# Design review: nanobody variants against a TfoX N-terminal domain-containing protein

Target, a TfoX N-terminal domain-containing protein from Alphaproteobacteria: MAIDEELSARVRDRLEGLEGLGEKKMFGGLCFLVNGHMVVAVSRRKSGEGSYLFRIGKENADAAKKLGRSEPMVHGGRKMSGFYYVDADDVSDAHFEEWISVAVENAFSLPPKA

Starting nanobody (VHH, 121 residues): QWQLVESGGGLVQAGGSLRLSCTASGRHFSFYPMGWYRQTAGNEREWVAFITSYRVTKYADSVKGRFTISRDNAKNTVYLQMNSLKPEDTAVYYCARVKGRSPPLSGIDYWGQGTPVTVSS

Folding the sequences together gives this model.
């Protein structure tokens, strides 16, 4: 997968100015971190679909259900608690704002990584 | 840097209602949990209510069912609707940006200057 510059720019613009903000290639795309904790990864599949992978934390599963239009991340047949895929080409501005806000709050709630 | 400014306090009779507002000047308001605290003379500040960025709420037992915290992220504002007020609710009310999700144990990043509320018998 390759980095999608337009999707990445949208996330970068929203997170601009946050203390501890970082970027790193992983999950087959570009990952945004706060204090070393993943907030969201952005990727585009070879089939053309843009995707956000948000880390909102396992304590926020109810938030994911209420927001809807998401799929829990599955790896090796198991759900990865607190990680949700959202279709980047279909998400409304309002839903994007809510997802990224929960994800940033989750990252701030964790002890900083080195 | 954040500044928090509370408003809406005043004098009200027991059984009445007040709505407190708190406006934040600072970036990224929607990313942070917020809370309301109150203080009577000679006592430590007491936690009242808490709201996360996705509007999950928690309340102190003394105010459950009577007080409602809410937020408007577009206006950088958090609210406390106080109904069925009692003389025991008399205090200075402070809004705060909460560090973490475990009030009253969580620390506070920023405090407002406070708005006084007096509930008469």
């Amino acid at each position: 997968m390759a980095i999608d510059e337009e999707l990445s720019a949208r996330v970068r613009d929203r997170l601009e100015g946050l203390e501890g903000l970082g970027e790193k290639k992983m999950f087959g795309g570009l990952c945004f971190l706060v204090n070393g904790h993943m907030v969201v990864a952005v990727s585009r599949r070879k089939s053309g679909e843009g995707s956000y992978l948000f880390r909102i934390g396992k304590e926020n599963a109810d938030a994911a259900k209420k927001l809807g239009r998401s799929e829990p991340m599955v790896h090796g047949g198991r759900k990865m608690s607190g990680f949700y895929y959202v279709d980047a080409d279909d998400v409304s501005d309002a839903h994007f704002e809510e997802w990224i806000s929960v994800a940033v709050e989750n990252a701030f709630s964790l002890p900083p990584k080195a | 840097q954040w500044q928090l400014v509370e408003s809406g306090g005043g004098l009200v009779q027991a059984g009445g209602s007040l709505r407190l507002s708190c406006t934040a000047s600072g970036r990224h308001f929607s990313f942070y949990p917020m809370g309301w605290y109150r203080q009577t003379a000679g006592n430590e500040r007491e936690w009242v209510a808490f709201i996360t960025s996705y509007r999950v709420t928690k309340y102190a037992d003394s105010v459950k069912g009577r007080f409602t915290i809410s937020r408007d992220n577009a206006k950088n504002t958090v609210y406390l609707q106080m109904n069925s007020l009692k003389p025991e609710d008399t205090a200075v009310y402070y809004c705060a940006r909460v560090k973490g999700r475990s009030p009253p144990l969580s620390g506070i990043d920023y405090w407002g200057q406070g708005t006084p509320v007096t509930v008469s018998s």

The site was mostly helical, with a hydrophobic patch formed by target Leu15, Leu18, Ile100 and Val104 and covered by binder Phe31. Neighbouring CDR1 residues met target Arg14, Glu16, Glu97, Ser101 and Phe108, while all three CDRs converged on target Glu105. Numbering is sequential along each chain, with no antibody scheme applied.

Every structure and binding outcome here came from computation rather than experiment.

## p.His28Tyr + p.Ser30Leu

In CDR1, binder His28 hydrogen-bonded to target Arg14 and the Glu16 backbone and rested on Leu18. Binder Ser30 hydrogen-bonded to target Arg14, Glu97 and Ser101. Predicted binding under the tyrosine and leucine replacements was severely impaired, and the starting design was kept.

No reliable pose emerged. Leucine cannot make serine's side-chain hydrogen bonds and tyrosine needs more room than histidine, so either could have disrupted this polar cluster.

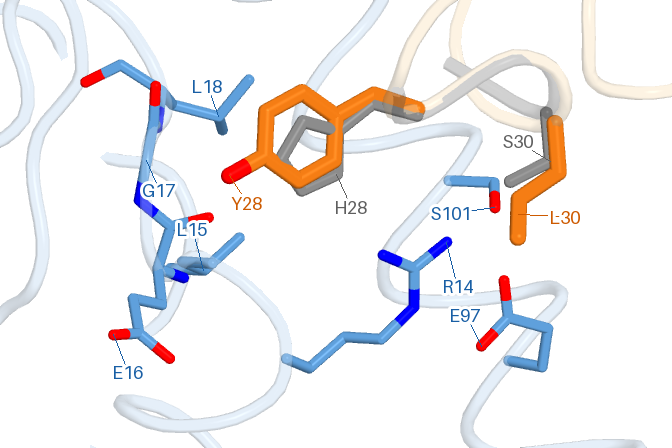
p.His28Tyr + p.Ser30Leu overlaid on the earlier pose near target Arg14, Glu16 and Glu97, with old side chains gray, new ones orange and target residues blue. In every panel, a dashed line is a polar contact in that particular model; the text counts only contacts that most of the models share.

## p.Ser53Val + p.Tyr54Ala

In CDR2, binder Ser53 hydrogen-bonded to target Glu105 through both side chain and backbone. Binder Tyr54 lay against target Ala63, Lys66, Leu67 and Val102. Against the starting design, the predicted advantage went to the variant, which became the best design so far.

Val53 kept the backbone bond and packed against target Ser101, Val102 and Glu105, while Ala54 only grazed the surface. Binder Lys99 also gained contact with target Phe108. Valine's nonpolar packing, relief from tyrosine's bulk, or both may have helped.

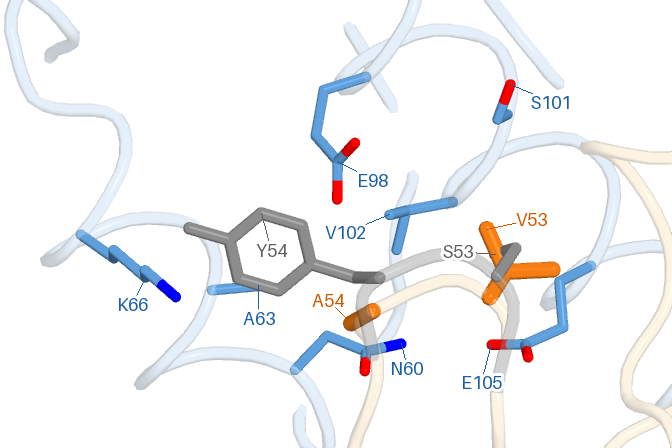
p.Ser53Val + p.Tyr54Ala beside target Ala63, Ser101, Val102 and Glu105.

## p.His28Tyr + p.Tyr32Asn

Binder His28 engaged target Arg14, Glu16 and Leu18, and binder Tyr32 leaned on target Phe108. Introducing tyrosine and asparagine, respectively, gave much looser predicted binding, and neither was kept.

The variant could not be placed with confidence. Asparagine removed an aromatic partner for target Phe108, but Tyr28, shared with an earlier setback, was equally suspect.

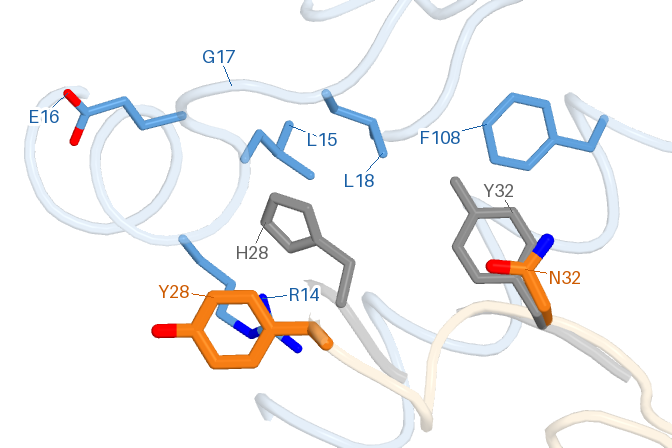
p.His28Tyr + p.Tyr32Asn overlaid on the earlier pose near target Arg14, Leu18 and Phe108.

## p.Phe31Tyr + p.Arg101Thr

Binder Phe31 covered the hydrophobic patch. In CDR3, Arg101 formed salt bridges with target Glu59 and Glu105 and hydrogen bonds with Asn106 and Ser109. These replacements were expected to weaken binding and were dropped.

Tyr31 stayed on the patch and hydrogen-bonded to target Glu97, but binder His28 and Ser30 lost their bonds to target Arg14. Thr101 merely packed against target Glu105. Binder Arg55 lost its salt bridge to target Glu98, and binder Asp109 approached the like-charged target Glu19. Poorer charge pairing probably contributed.

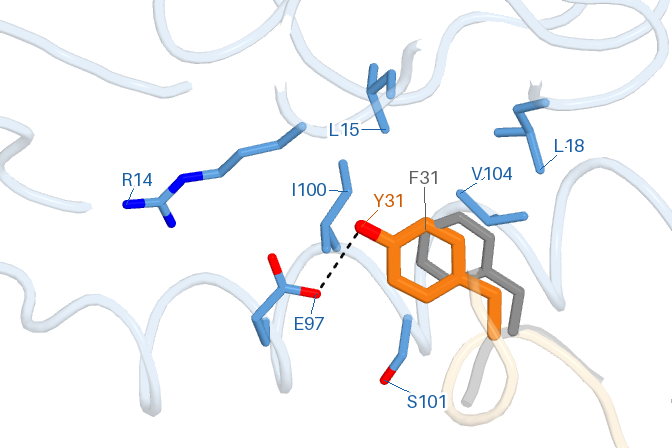
p.Phe31Tyr among target Leu15, Leu18, Glu97, Ile100 and Val104.

## p.Pro33Tyr + p.Lys99Asn

Binder Pro33 rested on target Glu105, while Lys99 in CDR3 paired with target Glu19 and lay against Phe108. Modelled binding under these replacements was greatly impaired, so both were discarded.

The pose was too uncertain to read. Tyrosine may have crowded a space suited to compact proline, and asparagine lacks lysine's reach and charge.

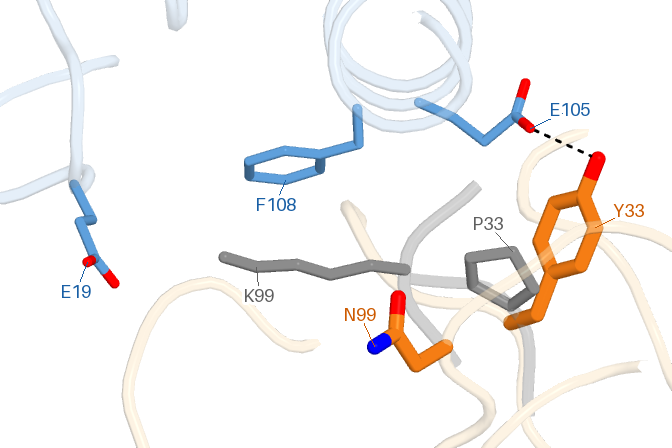
p.Pro33Tyr + p.Lys99Asn with target Glu19, Glu105 and Phe108.

## p.Arg55His + p.Lys99Tyr

Binder Arg55 in CDR2 formed a salt bridge with target Glu98, and binder Lys99 met target Glu19 and Phe108. The predicted advantage lay heavily with the best design so far, which stayed.

No dependable complex was obtained. Both replacements removed positive charge facing an acidic surface, although tyrosine's bulk could also have disturbed CDR3.

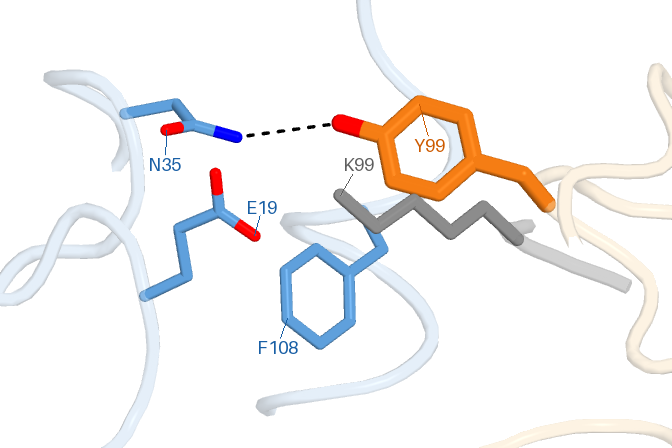
p.Lys99Tyr near target Glu19, Asn35 and Phe108.

## p.Ser30Thr + p.Tyr32Phe

Binder Ser30 at this stage hydrogen-bonded to target Arg14 and Ser101, and binder Tyr32 contacted target Phe108. Introducing threonine and phenylalanine gave tighter predicted binding, and both were carried forward.

Thr30 bonded to target Glu97 as well as Arg14 and Ser101, and Phe32 kept the aromatic contact. Binder His28 traded its bond to target Arg14 for packing on Gly17. Threonine's branching may have steadied its hydroxyl, while position 32 apparently needed none.

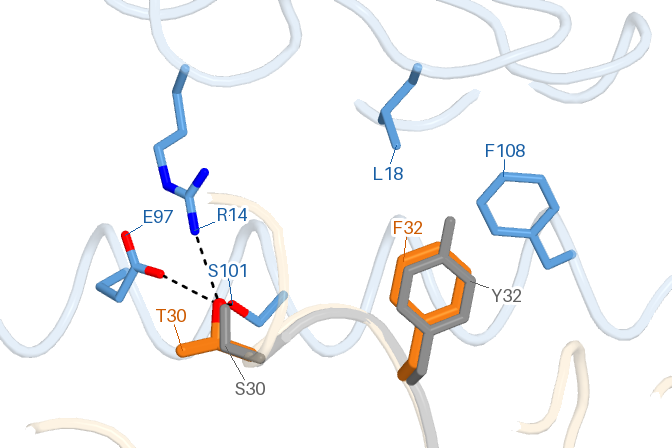
p.Ser30Thr + p.Tyr32Phe with target Arg14, Glu97, Ser101 and Phe108.

## p.Pro33Leu + p.Lys99Gln

Binder Pro33 sat against target Glu105, and binder Lys99 against target Phe108. There was reason to expect much weaker binding from this variant, and it was set aside.

Leu33 scarcely reached target Glu105, while Gln99 still contacted target Phe108. Binder His28 returned from target Gly17 to Arg14. These modest shifts did not explain so large a drop; losing proline's rigidity or lysine's charge might have mattered.

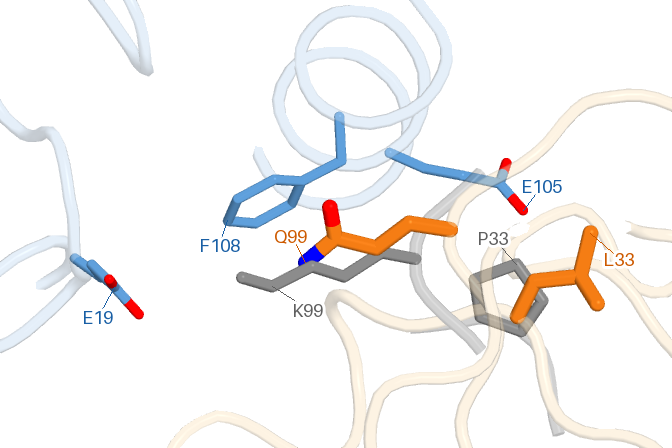
p.Pro33Leu + p.Lys99Gln beside target Glu19, Glu105 and Phe108.

## p.Thr30Ser + p.Val53Ser + p.Arg101Ala

Binder Thr30 bonded to target Arg14, Glu97 and Ser101, and binder Val53 packed around target Val102. Binder Arg101 engaged target Glu59, Glu105 and Asn106. Predicted binding with these smaller side chains was impaired, and none was retained.

Ser30 missed target Glu97, and Ser53 gave up target Val102 while adding a hydrogen bond to Glu105. Ala101 made no salt bridges, and binder Lys99 left target Phe108. Any of these losses could have contributed.

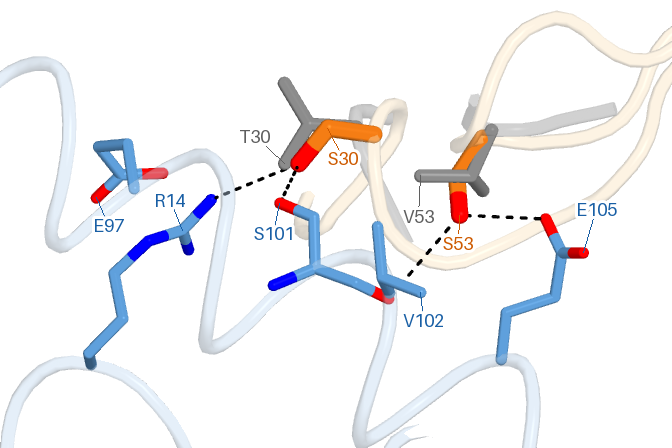
p.Thr30Ser + p.Val53Ser with target Arg14, Glu97, Val102 and Glu105.

## p.Phe31Gln + p.Val53Gln

Binder Phe31 occupied the hydrophobic patch, and binder Val53 touched target Ser101, Val102 and Glu105. In computed binding, the best design so far held a large advantage and remained in place.

The variant had no trustworthy pose. Flexible, polar glutamines were probably poor substitutes for nonpolar packing groups.

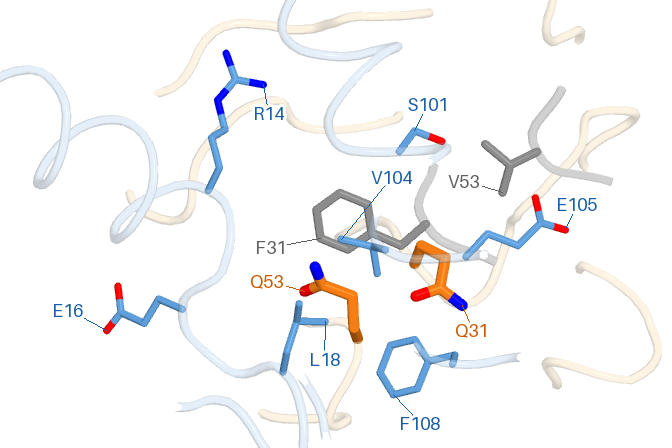
p.Phe31Gln + p.Val53Gln near target Leu18, Ser101, Val104 and Glu105.

## p.His28Arg + p.Thr30Asn + p.Phe31Glu

Binder His28 lay along the target loop from Glu16 to Leu18. Binder Thr30 bonded to target Arg14, Glu97 and Ser101, beside binder Phe31 on the patch. Introducing these replacements gave far looser modelled binding, and all were dropped.

The binding geometry was unresolved. Burying glutamate among nonpolar residues would be costly, but its effect was not isolated.

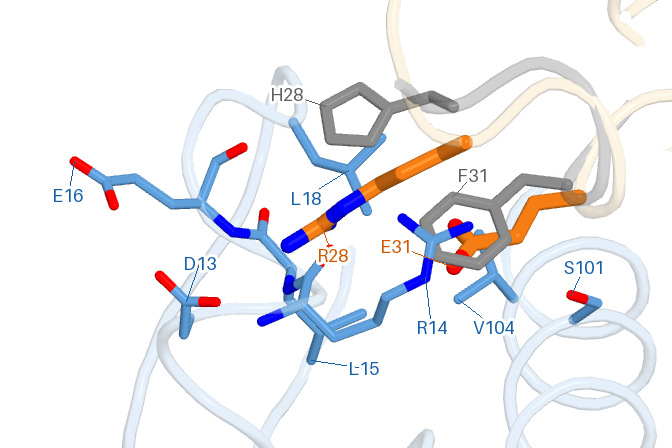
p.His28Arg + p.Phe31Glu overlaid on the earlier pose near target Arg14, Leu15, Leu18 and Val104.

## p.Phe32Trp + p.Ala54Thr + p.Arg101Lys

Binder Phe32 contacted target Phe108, binder Ala54 grazed target Ala63, and binder Arg101 bridged target Glu59 and Glu105. The variant was expected to bind more weakly and was not adopted.

Trp32 kept the aromatic contact, and Thr54 only brushed target Val102. Lys101 retained the salt bridge to target Glu59 but not to Glu105, suggesting that arginine's broader charged group suited this spot better. Binder Thr30 also lost its bond to target Glu97.

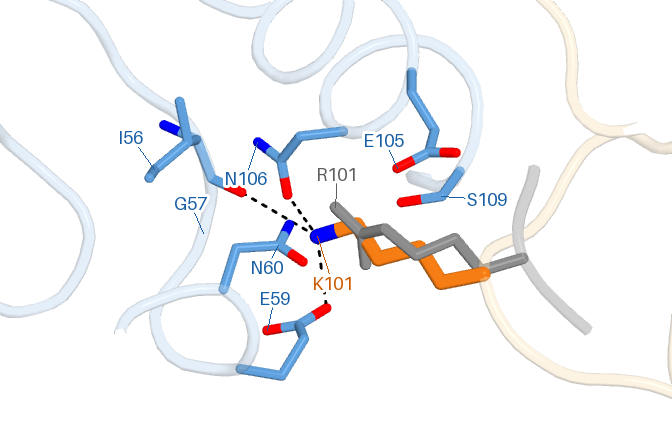
p.Arg101Lys among target Ile56, Glu59, Glu105, Asn106 and Ser109.

## p.Met34Phe + p.Arg55Gly + p.Gly107Asn

Binder Met34 in CDR1 and Gly107 in CDR3 had no persistent target contact, whereas binder Arg55 paired with target Glu98. Predicted binding under these replacements was improved, and all were carried forward.

None of the new residues steadily touched the target, and the salt bridge was gone, though binder Phe32 gained packing on target Leu18. The contacts offered little explanation; an indirect change in loop shape was possible.

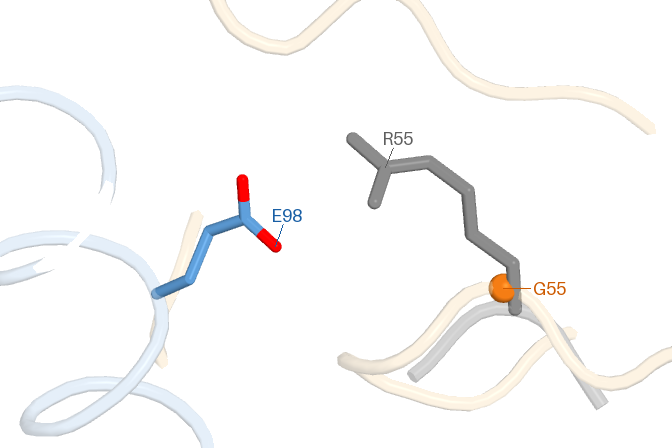
p.Arg55Gly beside target Glu98.

## p.Phe32Met + p.Gly100Leu

Binder Phe32 lay against target Leu18 and Phe108, and Gly100 in CDR3 skimmed target Glu105, Phe108 and Ser109. The predicted comparison strongly favored the best design so far, which was kept.

The variant found no convincing placement. Methionine removed the ring, and leucine may have demanded space that glycine had left free.

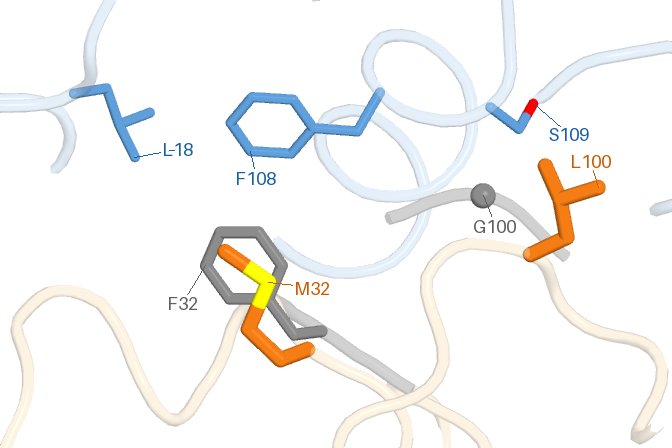
p.Phe32Met + p.Gly100Leu with target Leu18, Phe108 and Ser109.

## p.Thr52Arg + p.Gly100Ala + p.Arg101His

Binder Thr52 in CDR2 and Gly100 lightly touched target Glu105. Binder Arg101 formed a salt bridge with it and now hydrogen-bonded to target Asn60. Introducing these replacements gave much looser predicted binding, and none was kept.

Arg52 took over those bonds, His101 hydrogen-bonded to target Glu59, and Ala100 grazed target Ser109. Binder Phe32 lost contact with target Leu18. The contacts did not account for the size of the loss, which might have reflected strain in CDR3.

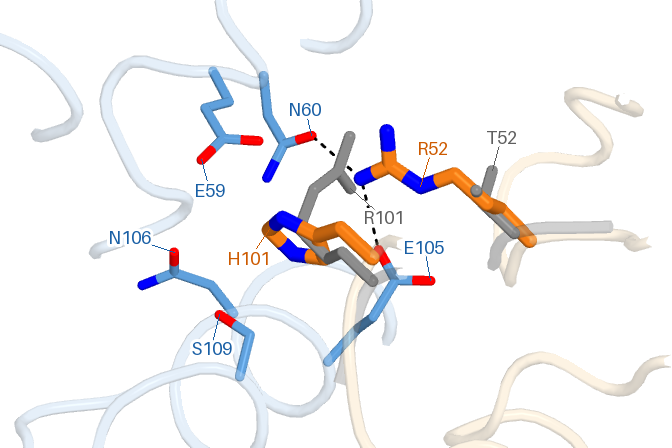
p.Thr52Arg + p.Arg101His near target Glu59, Asn60, Glu105 and Ser109.

## p.Phe31Tyr + p.Thr52Asp + p.Gly100Phe

Binder Phe31 covered the patch, while binder Thr52 and Gly100 bordered target Glu105. There was reason to expect far weaker binding, and the variant was discarded.

Its pose remained uncertain. A hydroxyl at the patch, an acid near target Glu105 and a ring replacing glycine were all plausible liabilities.

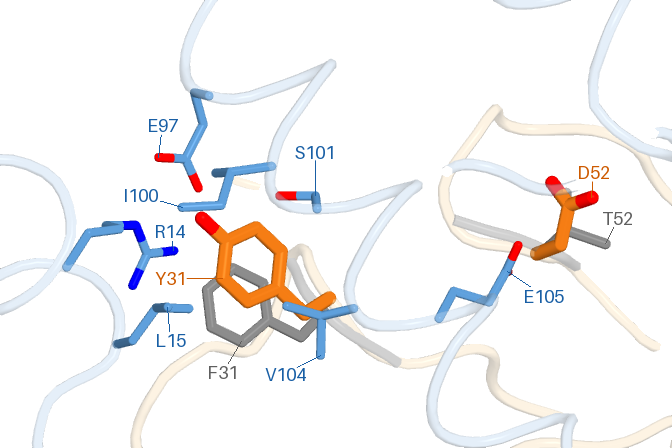
p.Phe31Tyr + p.Thr52Asp overlaid on the earlier pose near target Leu15, Glu97, Val104 and Glu105.

## The best design and what the target favors

The best design carried p.Ser30Thr + p.Tyr32Phe + p.Met34Phe + p.Ser53Val + p.Tyr54Ala + p.Arg55Gly + p.Gly107Asn. It was predicted to bind far better than the start, with a confidently modelled interface.

Final sequence: QWQLVESGGGLVQAGGSLRLSCTASGRHFTFFPFGWYRQTAGNEREWVAFITVAGVTKYADSVKGRFTISRDNAKNTVYLQMNSLKPEDTAVYYCARVKGRSPPLSNIDYWGQGTPVTVSS

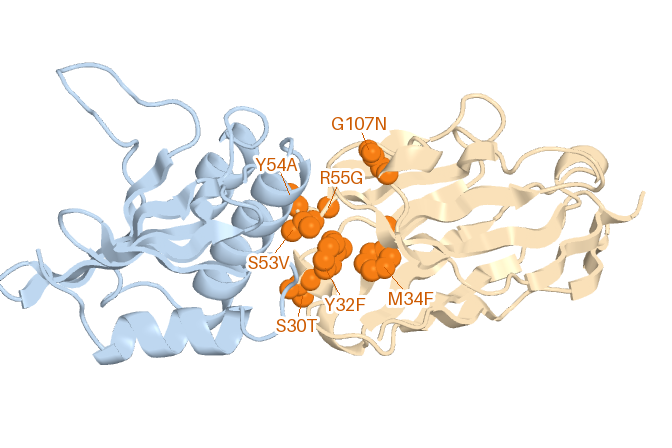
The whole final complex, with the target pale blue, the binder pale orange and side chains that differ from the start as orange spheres.

The predictions favored an interface built around CDR1. Binder Phe31 covered the hydrophobic patch, and Phe32 offered a plain aromatic ring to target Leu18 and Phe108. Binder Thr30 supplied a small hydroxyl side chain to target Arg14, Glu97 and Ser101, while binder Arg27 and His28 held the target Glu16 backbone.

Around target Glu105, they favored compact binder residues (Pro33, Val53, Ala54 and Gly100) alongside long, positive ones: Arg101 for target Glu105, and Lys99 for target Glu19 and Phe108. The salt bridge from binder Arg55 was dispensable in one combination.

They disfavored variants that made binder position 31 more polar, took the ring from 32, enlarged 28, 33 or 100, or replaced Lys99 or Arg101. Because every variant combined replacements, these single-position preferences remain inferences.